The target is a fimbrial-type adhesion domain-containing protein from Stenotrophomonas.

Target sequence: MTVTCLVPVRFAFMGIDNTGDSASVATRYGLGLSPDAEKIGGAVISFKDPSSDGSPVHYTRSEDGGQQWEPSGNEGSTWLGKVSINGFSTAPGVVTGPDPIASLQVDLEVRTYVQPTNALTIDDNVPIHGSATVDLIYL

Starting antibody Fv, numbered sequentially along each chain: VH: QVQLQQSGAELVKPGASVKISCKASGVTLTGRFMNWVKQRPGKGLEWIGQIHRFHDEINYNGKFKGKATLTADKSSSTAYMQLSSLSSEDSAVYFCARLRFFDGDDGMDYWGQGTSVTVSS VL: DIQMTQTTSSLSASLGDRVTISCRASQDIFEFVNWYQQKPDGTVKLLIYYATSLHSGVPSRFSGSGSGTDYSLTISNLEQEDIATYFCQQFNENPLTFGGGTKLEIK

Folding the sequences together gives this model.
């Protein structure tokens, strides 16, 4: 995933779960329902290896819509929140929120957790149908 | 550090309602789910539900739909649970507990001290 | 709903012992299991999250293990302060559910 801006700006990301009524728990993204309206499972979406113009950047998170910020991430990864917003700083440990940057390159990892077939009422293939929007928020 | 202070013990009559508060200090509740858990004497723990005040998201255990109502006050860092139409089965200790995200994994990392509700005729 | 089963409701052990508390889920929960300690005064603390990860401030004599449907909490070198009831809890799907608890006593 890449972001390119004409000038350096502060921004953050939030996930919107377009199948949120099918999420197994609130912090995961839904995978859709079976034909019998059963929840199929959930997904976790994570950021990995963020950089701006080839230099590493660091995670910062707000759980209150951008009013307060804390350093985030563990071992180079943090999750894409449905109720928190994630920005990037040029230094670690920042509590003042995202720094202005003109470019971002970051990988997205999706981990899916699907219920066993014996926990569903159908014996044929069940389509996994999740949908999420990555919302870019200008600060 | 995070502290969750719950309101005091309640002695109530059957059919009444009670509202339990859970006030956070040390961090805001705005970006985190507050969970509520029931424990009857000598029994296990039952999850009642959770509330996220910033996105207005509330999830209930189906067993407690209609019994429990979760609300939150963004300005005071306080979450509330109202229990309605109380019966003897509602006599229990009720906990609030903050949900912590651990890089894609979740746990209730801080619990309130518990609020004892006693329903007596 | 996912049922979490702790078949041992109480356990007696001596100081310095190694004890293992078992928990079984009714289906695969992909290591989304937490362990909680409830002291006799009623206070509850998180010990282990995601099956094996030690929560901050928890002594290293506590450890978690397991996969699939079978999970365990191990306490090595048992101490007096470990007198408590231990609960497993799944975080794979709502409603969140707890095991029935295992009360640990020192003999």
């Amino acid at each position: 995933m890449t972001v390119t801006c004409l000038v350096p700006v502060r921004f953050a990301f939030m996930g919107i779960d377009n199948t949120g009524d099918s999420a197994s728990v609130a912090t995961r993204y839904g995978l859709g329902l079976s034909p019998d309206a059963e929840k199929i499972g959930g997904a976790v979406i994570s950021f990995k290896d963020p950089s701006s113009d080839g230099s590493p950047v660091h995670y910062t998170r707000s759980e209150d819509g951008g009013q307060q910020w804390e350093p985030s991430g563990n071992e180079g990864s943090t999750w894409l929140g449905k109720v928190s917003i994630n920005g990037f700083s040029t230094a670690p440990g920042v509590v003042t929120g995202p720094d202005p940057i003109a470019s971002l390159q970051v990988d997205l990892e999706v981990r899916t957790y699907v219920q066993p077939t014996n926990a569903l009422t159908i014996d044929d293939n069940v389509p996994i149908h999740g949908s999420a929007t990555v919302d870019l928020i200008y600060l | 550090q995070v502290q969750l202070q719950q309101s005091g013990a309640e002695l109530v009559k059957p059919g009444a309602s009670v509202k339990i508060s859970c006030k956070a200090s040390g961090v805001t509740l705005t970006g985190r789910f507050m969970n509520w858990v029931k424990q009857r004497p000598g029994k296990g723990l039952e999850w009642i539900g959770q509330i996220h005040r910033f996105h207005d998201e509330i999830n209930y255990n189906g067993k407690f739909k209609g019994k429990a109502t979760l609300t939150a006050d963004k300005s005071s860092s306080t979450a509330y649970m109202q229990l309605s139409s109380l019966s003897s089965e509602d006599s229990a200790v009720y906990f609030c507990a903050r949900l912590r995200f651990f890089d894609g994994d979740d746990g209730m990392d801080y619990w309130g001290q518990g609020t004892s509700v006693t329903v007596s005729s | 709903d996912i049922q979490m089963t702790q078949t041992t409701s109480s356990l007696s052990a001596s100081l310095g012992d190694r004890v293992t508390i078992s928990c079984r889920a009714s289906q695969d929960i992909f290591e989304f299991v937490n362990w909680y300690q409830q002291k006799p005064d009623g206070t509850v603390k998180l010990l282990i999250y995601y099956a094996t990860s030690l929560h901050s401030g928890v002594p290293s004599r506590f450890s978690g293990s397991g996969s699939g449907t079978d999970y365990s909490l191990t306490i090595s070198n048992l101490e007096q302060e470990d007198i408590a009831t231990y609960f497993c809890q799944q975080f794979n799907e709502n409603p969140l559910t707890f095991g029935g608890g295992t009360k640990l006593e020192i003999k």

All structures and binding outcomes here come from computational prediction rather than measurement.

## Heavy G104D

Problem: Would you expect heavy G104D, in CDR-H3, to destabilise the complex?

Solution: Yes, it is likely destabilised, so the starting design remains our baseline. Glycine only grazes target V44, W79 and R111. Aspartate forms a salt bridge with R111, but light F91 loses its contact with target V25. Glycine's small size or flexibility may be worth more than a charge pair.

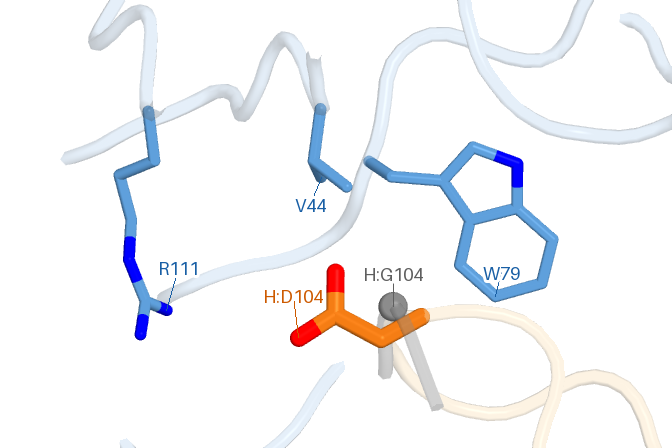
Heavy G104D, with the old residue in gray, the new in orange, and target V44, W79 and R111 in blue. Throughout, dashed lines are the polar contacts of just the one model drawn; the text counts only contacts that most of the models share.

## Heavy T30R+H52L

Problem: Would heavy T30R+H52L, spanning CDR-H1 and CDR-H2, be a stronger or a weaker candidate?

Solution: Weaker, by prediction. Arginine, like threonine, merely brushes target D64, forming no salt bridge. Leucine largely gives up histidine's packing against target V83, and the pose shifts. We cannot apportion blame between the swaps.

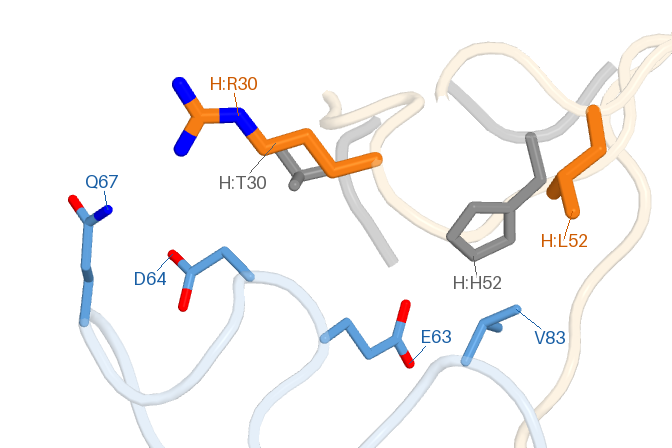
Heavy T30R+H52L with target E63, D64, Q67 and V83.

## Heavy F54Y

Problem: We need a binder at least as good as the baseline. Does heavy F54Y clear that bar?

Solution: Yes, it is predicted to match it. Both CDR-H2 rings rest against target D64 and G65. Tyrosine adds a hydrogen bond to the D64 backbone, which may only repay the cost of displacing water. We keep phenylalanine.

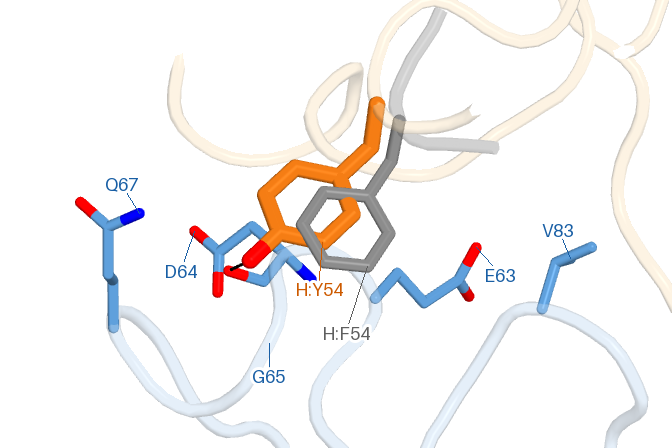
Heavy F54Y with target E63, D64 and G65.

## Heavy F33N

Problem: For binding, is heavy F33N an improvement or a regression?

Solution: A large predicted regression. This CDR-H1 phenylalanine lies against target A26, and with asparagine the binder cannot be placed reliably. A small polar amide presumably cannot replace the ring's nonpolar surface.

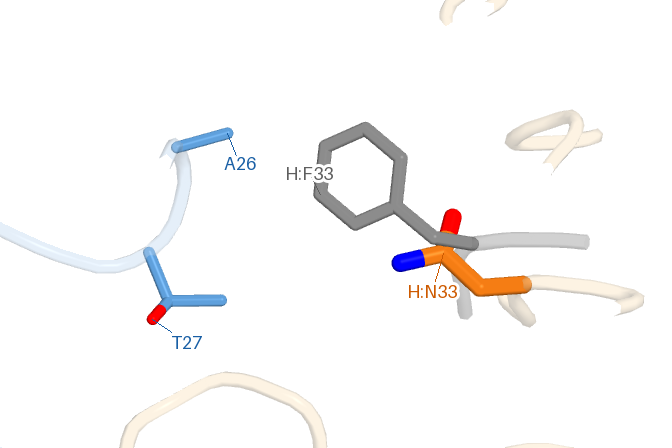
Heavy F33N with target A26 and T27.

## Heavy H55F+D103E

Problem: Can you tell me whether heavy H55F+D103E loses or gains affinity?

Solution: Neither, as modelled, so the baseline stands. In CDR-H2, phenylalanine gives up histidine's hydrogen bond to the target V83 backbone but extends its packing from V83 to M14. In CDR-H3, glutamate loosens aspartate's contact with target N74. The swaps could be neutral or could cancel.

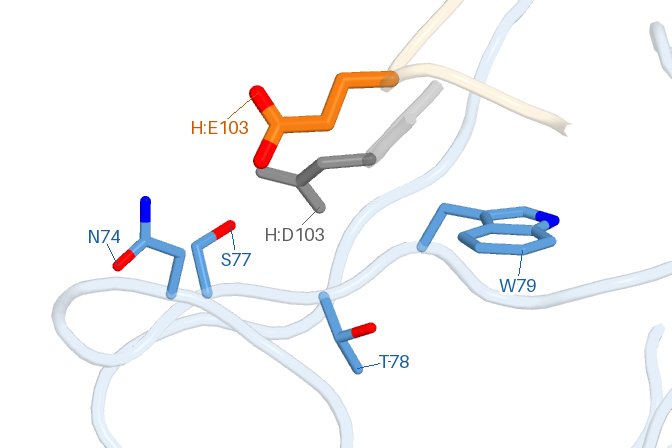
Heavy D103E with target N74, S77, T78 and W79.

## Heavy G31S+L99F

Problem: Would you expect heavy G31S+L99F to destabilise the complex?

Solution: Yes, that is the prediction. In CDR-H1, serine skims target E63 much as glycine does. In CDR-H3, phenylalanine loses leucine's faint contact with target T27, and heavy D106 loses its hydrogen bond to that threonine. Extra bulk may disturb the loop, though neither swap is tested alone.

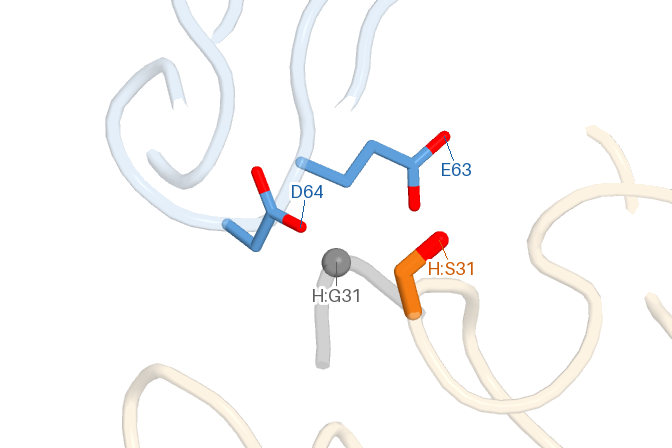
Heavy G31S with target E63 and D64.

## Heavy H55Y

Problem: Would heavy H55Y make a stronger or a weaker candidate?

Solution: Stronger, the prediction suggests, and it becomes the baseline. Histidine's hydrogen bond to target V83 goes, but tyrosine spreads across M14, V83 and S84, while heavy F33 also reaches V83. A larger ring seems to suit this mostly nonpolar patch. The earlier phenylalanine may have gained nothing because it misses S84, or because it came with heavy D103E.

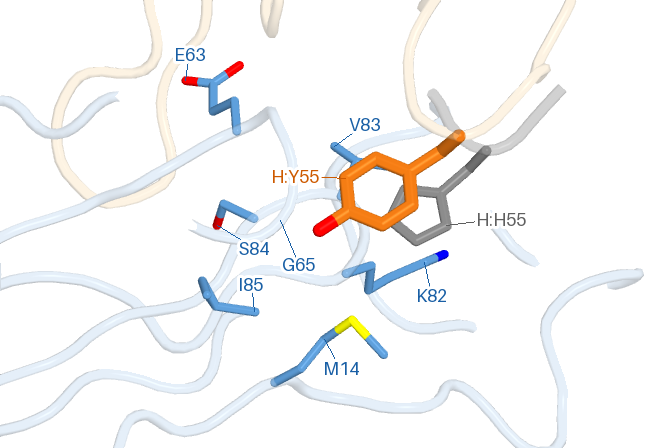
Heavy H55Y with target M14, V83 and S84.

## Heavy F54P+D106T

Problem: Does heavy F54P+D106T at least match the baseline?

Solution: No, it is predicted to fall far short. Proline abandons the ring's packing against target D64 and G65, and threonine loses aspartate's hydrogen bond to target T27. Neither finds a lasting partner, so CDR-H2 and CDR-H3 each lose a foothold.

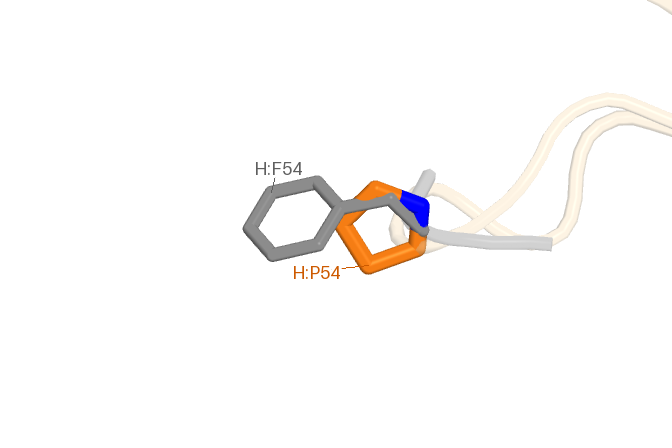
Heavy F54P, with the old binder laid onto the new pose and no target residue near enough to draw.

## Heavy G104W

Problem: Is heavy G104W an improvement or a regression in binding?

Solution: A severe regression, as computed. Glycine sits just within reach of target R28, V44 and W79, whereas the tryptophan variant yields no trustworthy pose. The loop may lack room for an indole, or need a backbone shape that glycine allows.

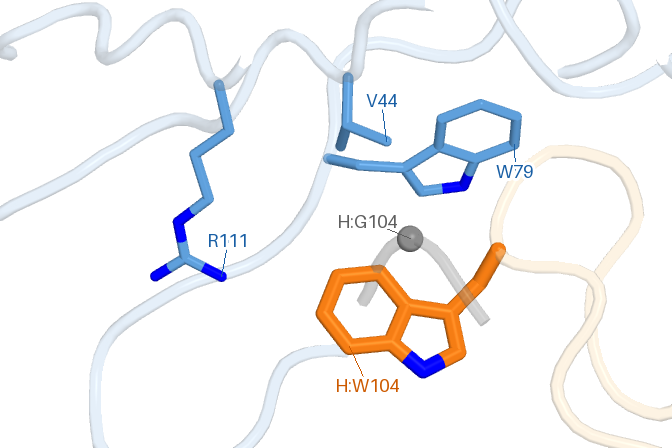
Heavy G104W laid onto the earlier design's pose, with target V44, W79 and R111.

## Light E93Y

Problem: Who can say whether light E93Y, in CDR-L3, loses or gains affinity?

Solution: It gains predicted affinity and joins heavy H55Y in the baseline. Glutamate touches target S24 and hydrogen-bonds to Q115. Tyrosine lies against S24, K39 and Q115 and hydrogen-bonds to the K39 backbone. Lysine and glutamine have hydrocarbon stems, which may explain why a ring suits this polar site.

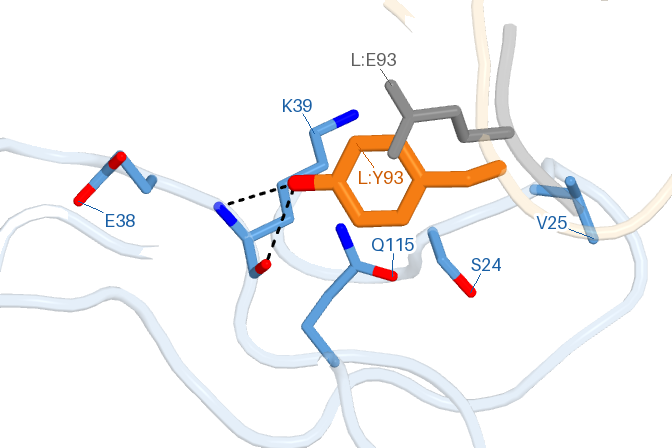
Light E93Y with target S24, K39 and Q115.

## Heavy G104E

Problem: Would you expect heavy G104E to destabilise the complex?

Solution: Yes, likely by a lot. Where glycine hardly meets target W79, glutamate presses against W79 and R61, making a salt bridge with the latter. However, heavy F101 loses its backbone hydrogen bond to R61, and heavy D103 its packing against target G73. A side chain here appears to rearrange the loop at a net cost.

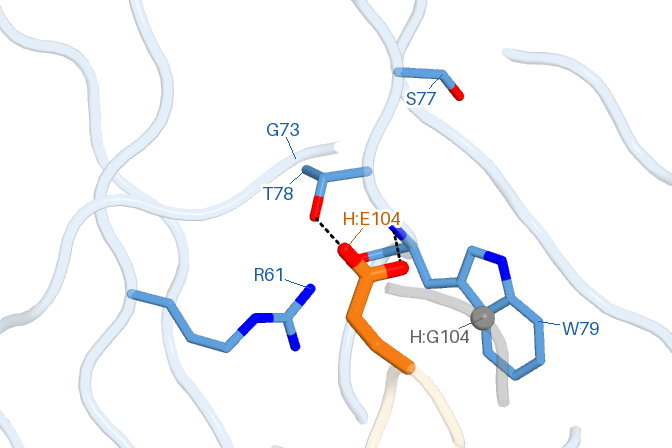
Heavy G104E with target R61, G73 and W79.

## Light Y93H

Problem: Would light Y93H be a stronger or a weaker candidate?

Solution: Neither; it is modelled as equivalent, and tyrosine stays. Histidine preserves the packing against target S24, K39 and Q115 without the hydrogen bond to K39. That suggests the ring supplies most of tyrosine's benefit.

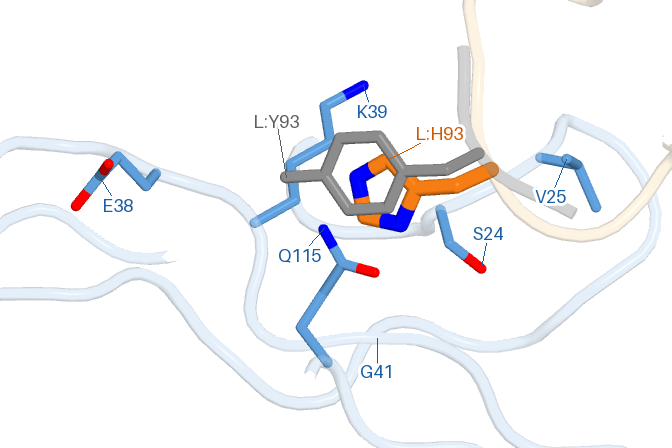
Light Y93H with target S24, K39 and Q115.

## Light F32V

Problem: If the baseline is our bar, does light F32V clear it?

Solution: No, its predicted binding is far poorer. This CDR-L1 phenylalanine contacts both target R28 and Y113, while valine reaches only Y113. An aromatic face can pair favorably with arginine, which is probably what valine lacks. CDR-H3 also loses hydrogen bonds to target R61 and T78.

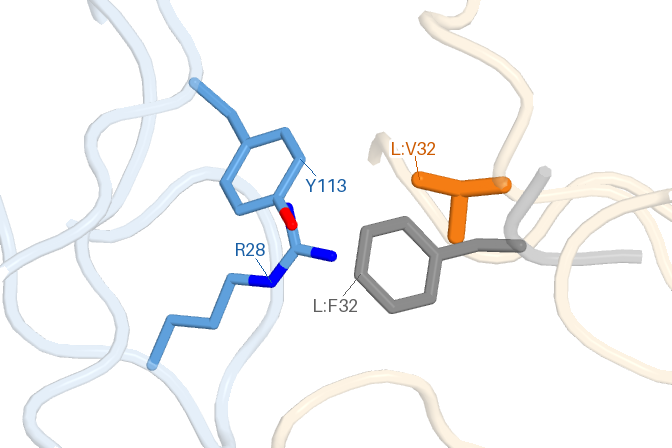
Light F32V with target R28 and Y113.

## Heavy D103N

Problem: Is heavy D103N an improvement or a regression?

Solution: Neither; it is predicted to perform on par, and aspartate stays. In this baseline, aspartate makes a salt bridge with target R61 and hydrogen bonds to T78 and the G73 backbone. Neutral asparagine makes only glancing contacts. The contacts do not explain why this costs so little.

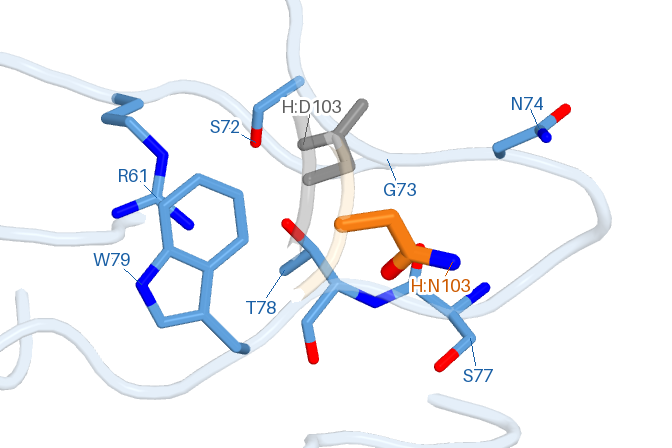
Heavy D103N with target R61, G73 and T78.

## Heavy F101W

Problem: Does heavy F101W, in CDR-H3, lose or gain affinity?

Solution: Neither gain nor loss is predicted, so phenylalanine remains. Both rings lean on target R61 and W79. Tryptophan trades the E63 contact and the backbone hydrogen bond to R61 for packing against G81. Either aromatic seems adequate.

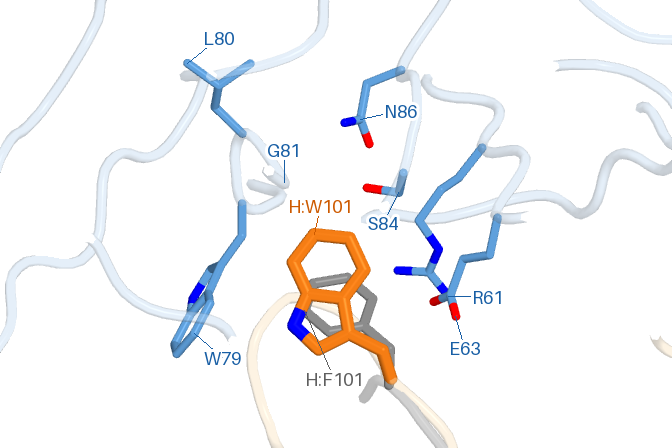
Heavy F101W with target R61, E63, W79 and G81.

## Light F91Y+N94E

Problem: Would you expect light F91Y+N94E, both in CDR-L3, to destabilise the complex?

Solution: No, it is likely stabilised, and both swaps enter the baseline. Tyrosine keeps the backbone hydrogen bond to target R28 but drops phenylalanine's packing against V25. Glutamate retains asparagine's backbone pairing with target S24 and contact with V25, adding a hydrogen bond to the A26 backbone. Heavy H52 also gains one to target E63. These bonds may help, but neither swap can claim sole credit.

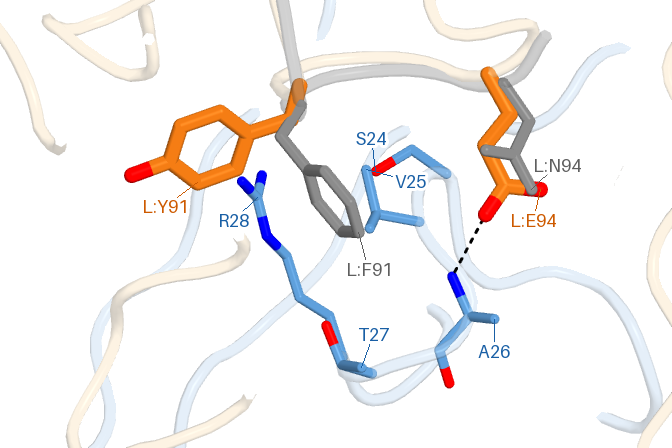
Light F91Y+N94E with target S24, V25, A26 and R28.

## Heavy G31A+H52K

Problem: Would heavy G31A+H52K be a stronger or a weaker candidate?

Solution: Weaker, as modelled. Alanine loses glycine's marginal contact with target E63. Lysine forfeits histidine's hydrogen bond to E63 and its packing against E63 and V83, and sits near target K82. Repulsion between the lysines plausibly contributes, though the two swaps are not separated.

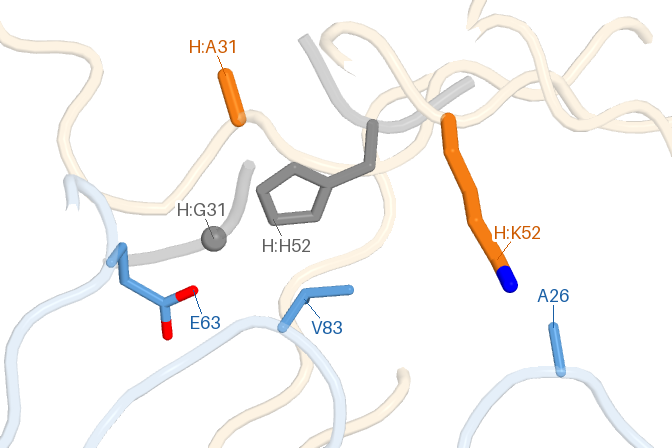
Heavy G31A+H52K with target A26, E63 and V83.

## What this target wants

The best design carries heavy H55Y and light F91Y+E93Y+N94E. Its interface is confidently modelled, and it is predicted to bind far better than the start.

Final sequence: VH: QVQLQQSGAELVKPGASVKISCKASGVTLTGRFMNWVKQRPGKGLEWIGQIHRFYDEINYNGKFKGKATLTADKSSSTAYMQLSSLSSEDSAVYFCARLRFFDGDDGMDYWGQGTSVTVSS VL: DIQMTQTTSSLSASLGDRVTISCRASQDIFEFVNWYQQKPDGTVKLLIYYATSLHSGVPSRFSGSGSGTDYSLTISNLEQEDIATYFCQQYNYEPLTFGGGTKLEIK

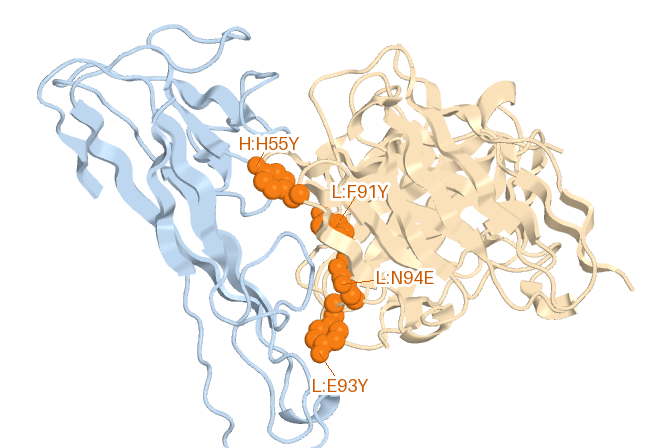
The final complex, with the target pale blue, the binder pale orange and side chains that differ from the start as orange spheres.

On the heavy chain, the predictions favor aromatic packing: F33 against target T27 and V83, phenylalanine or tyrosine at 54 against D64 and G65, Y55 across M14, V83 and S84, and phenylalanine or tryptophan at 101 against R61 and W79. They also favor keeping heavy H52 and D106, which hydrogen-bond to target E63 and T27 respectively, although that evidence comes from paired swaps. Heavy 103 does not appear to need its charge.

On the light chain, they favor F32 against target R28 and Y113, and tyrosine or histidine at 93 against S24, K39 and Q115. Light Y91 and E94 are favored as a pair, in a loop that hydrogen-bonds to target S24, A26 and R28.

The predictions argue against replacing heavy G104, even to gain a salt bridge, and against shrinking heavy F33 or light F32. More tentatively, they disfavor proline at heavy 54, extra bulk at heavy 99, and a positive charge near target K82.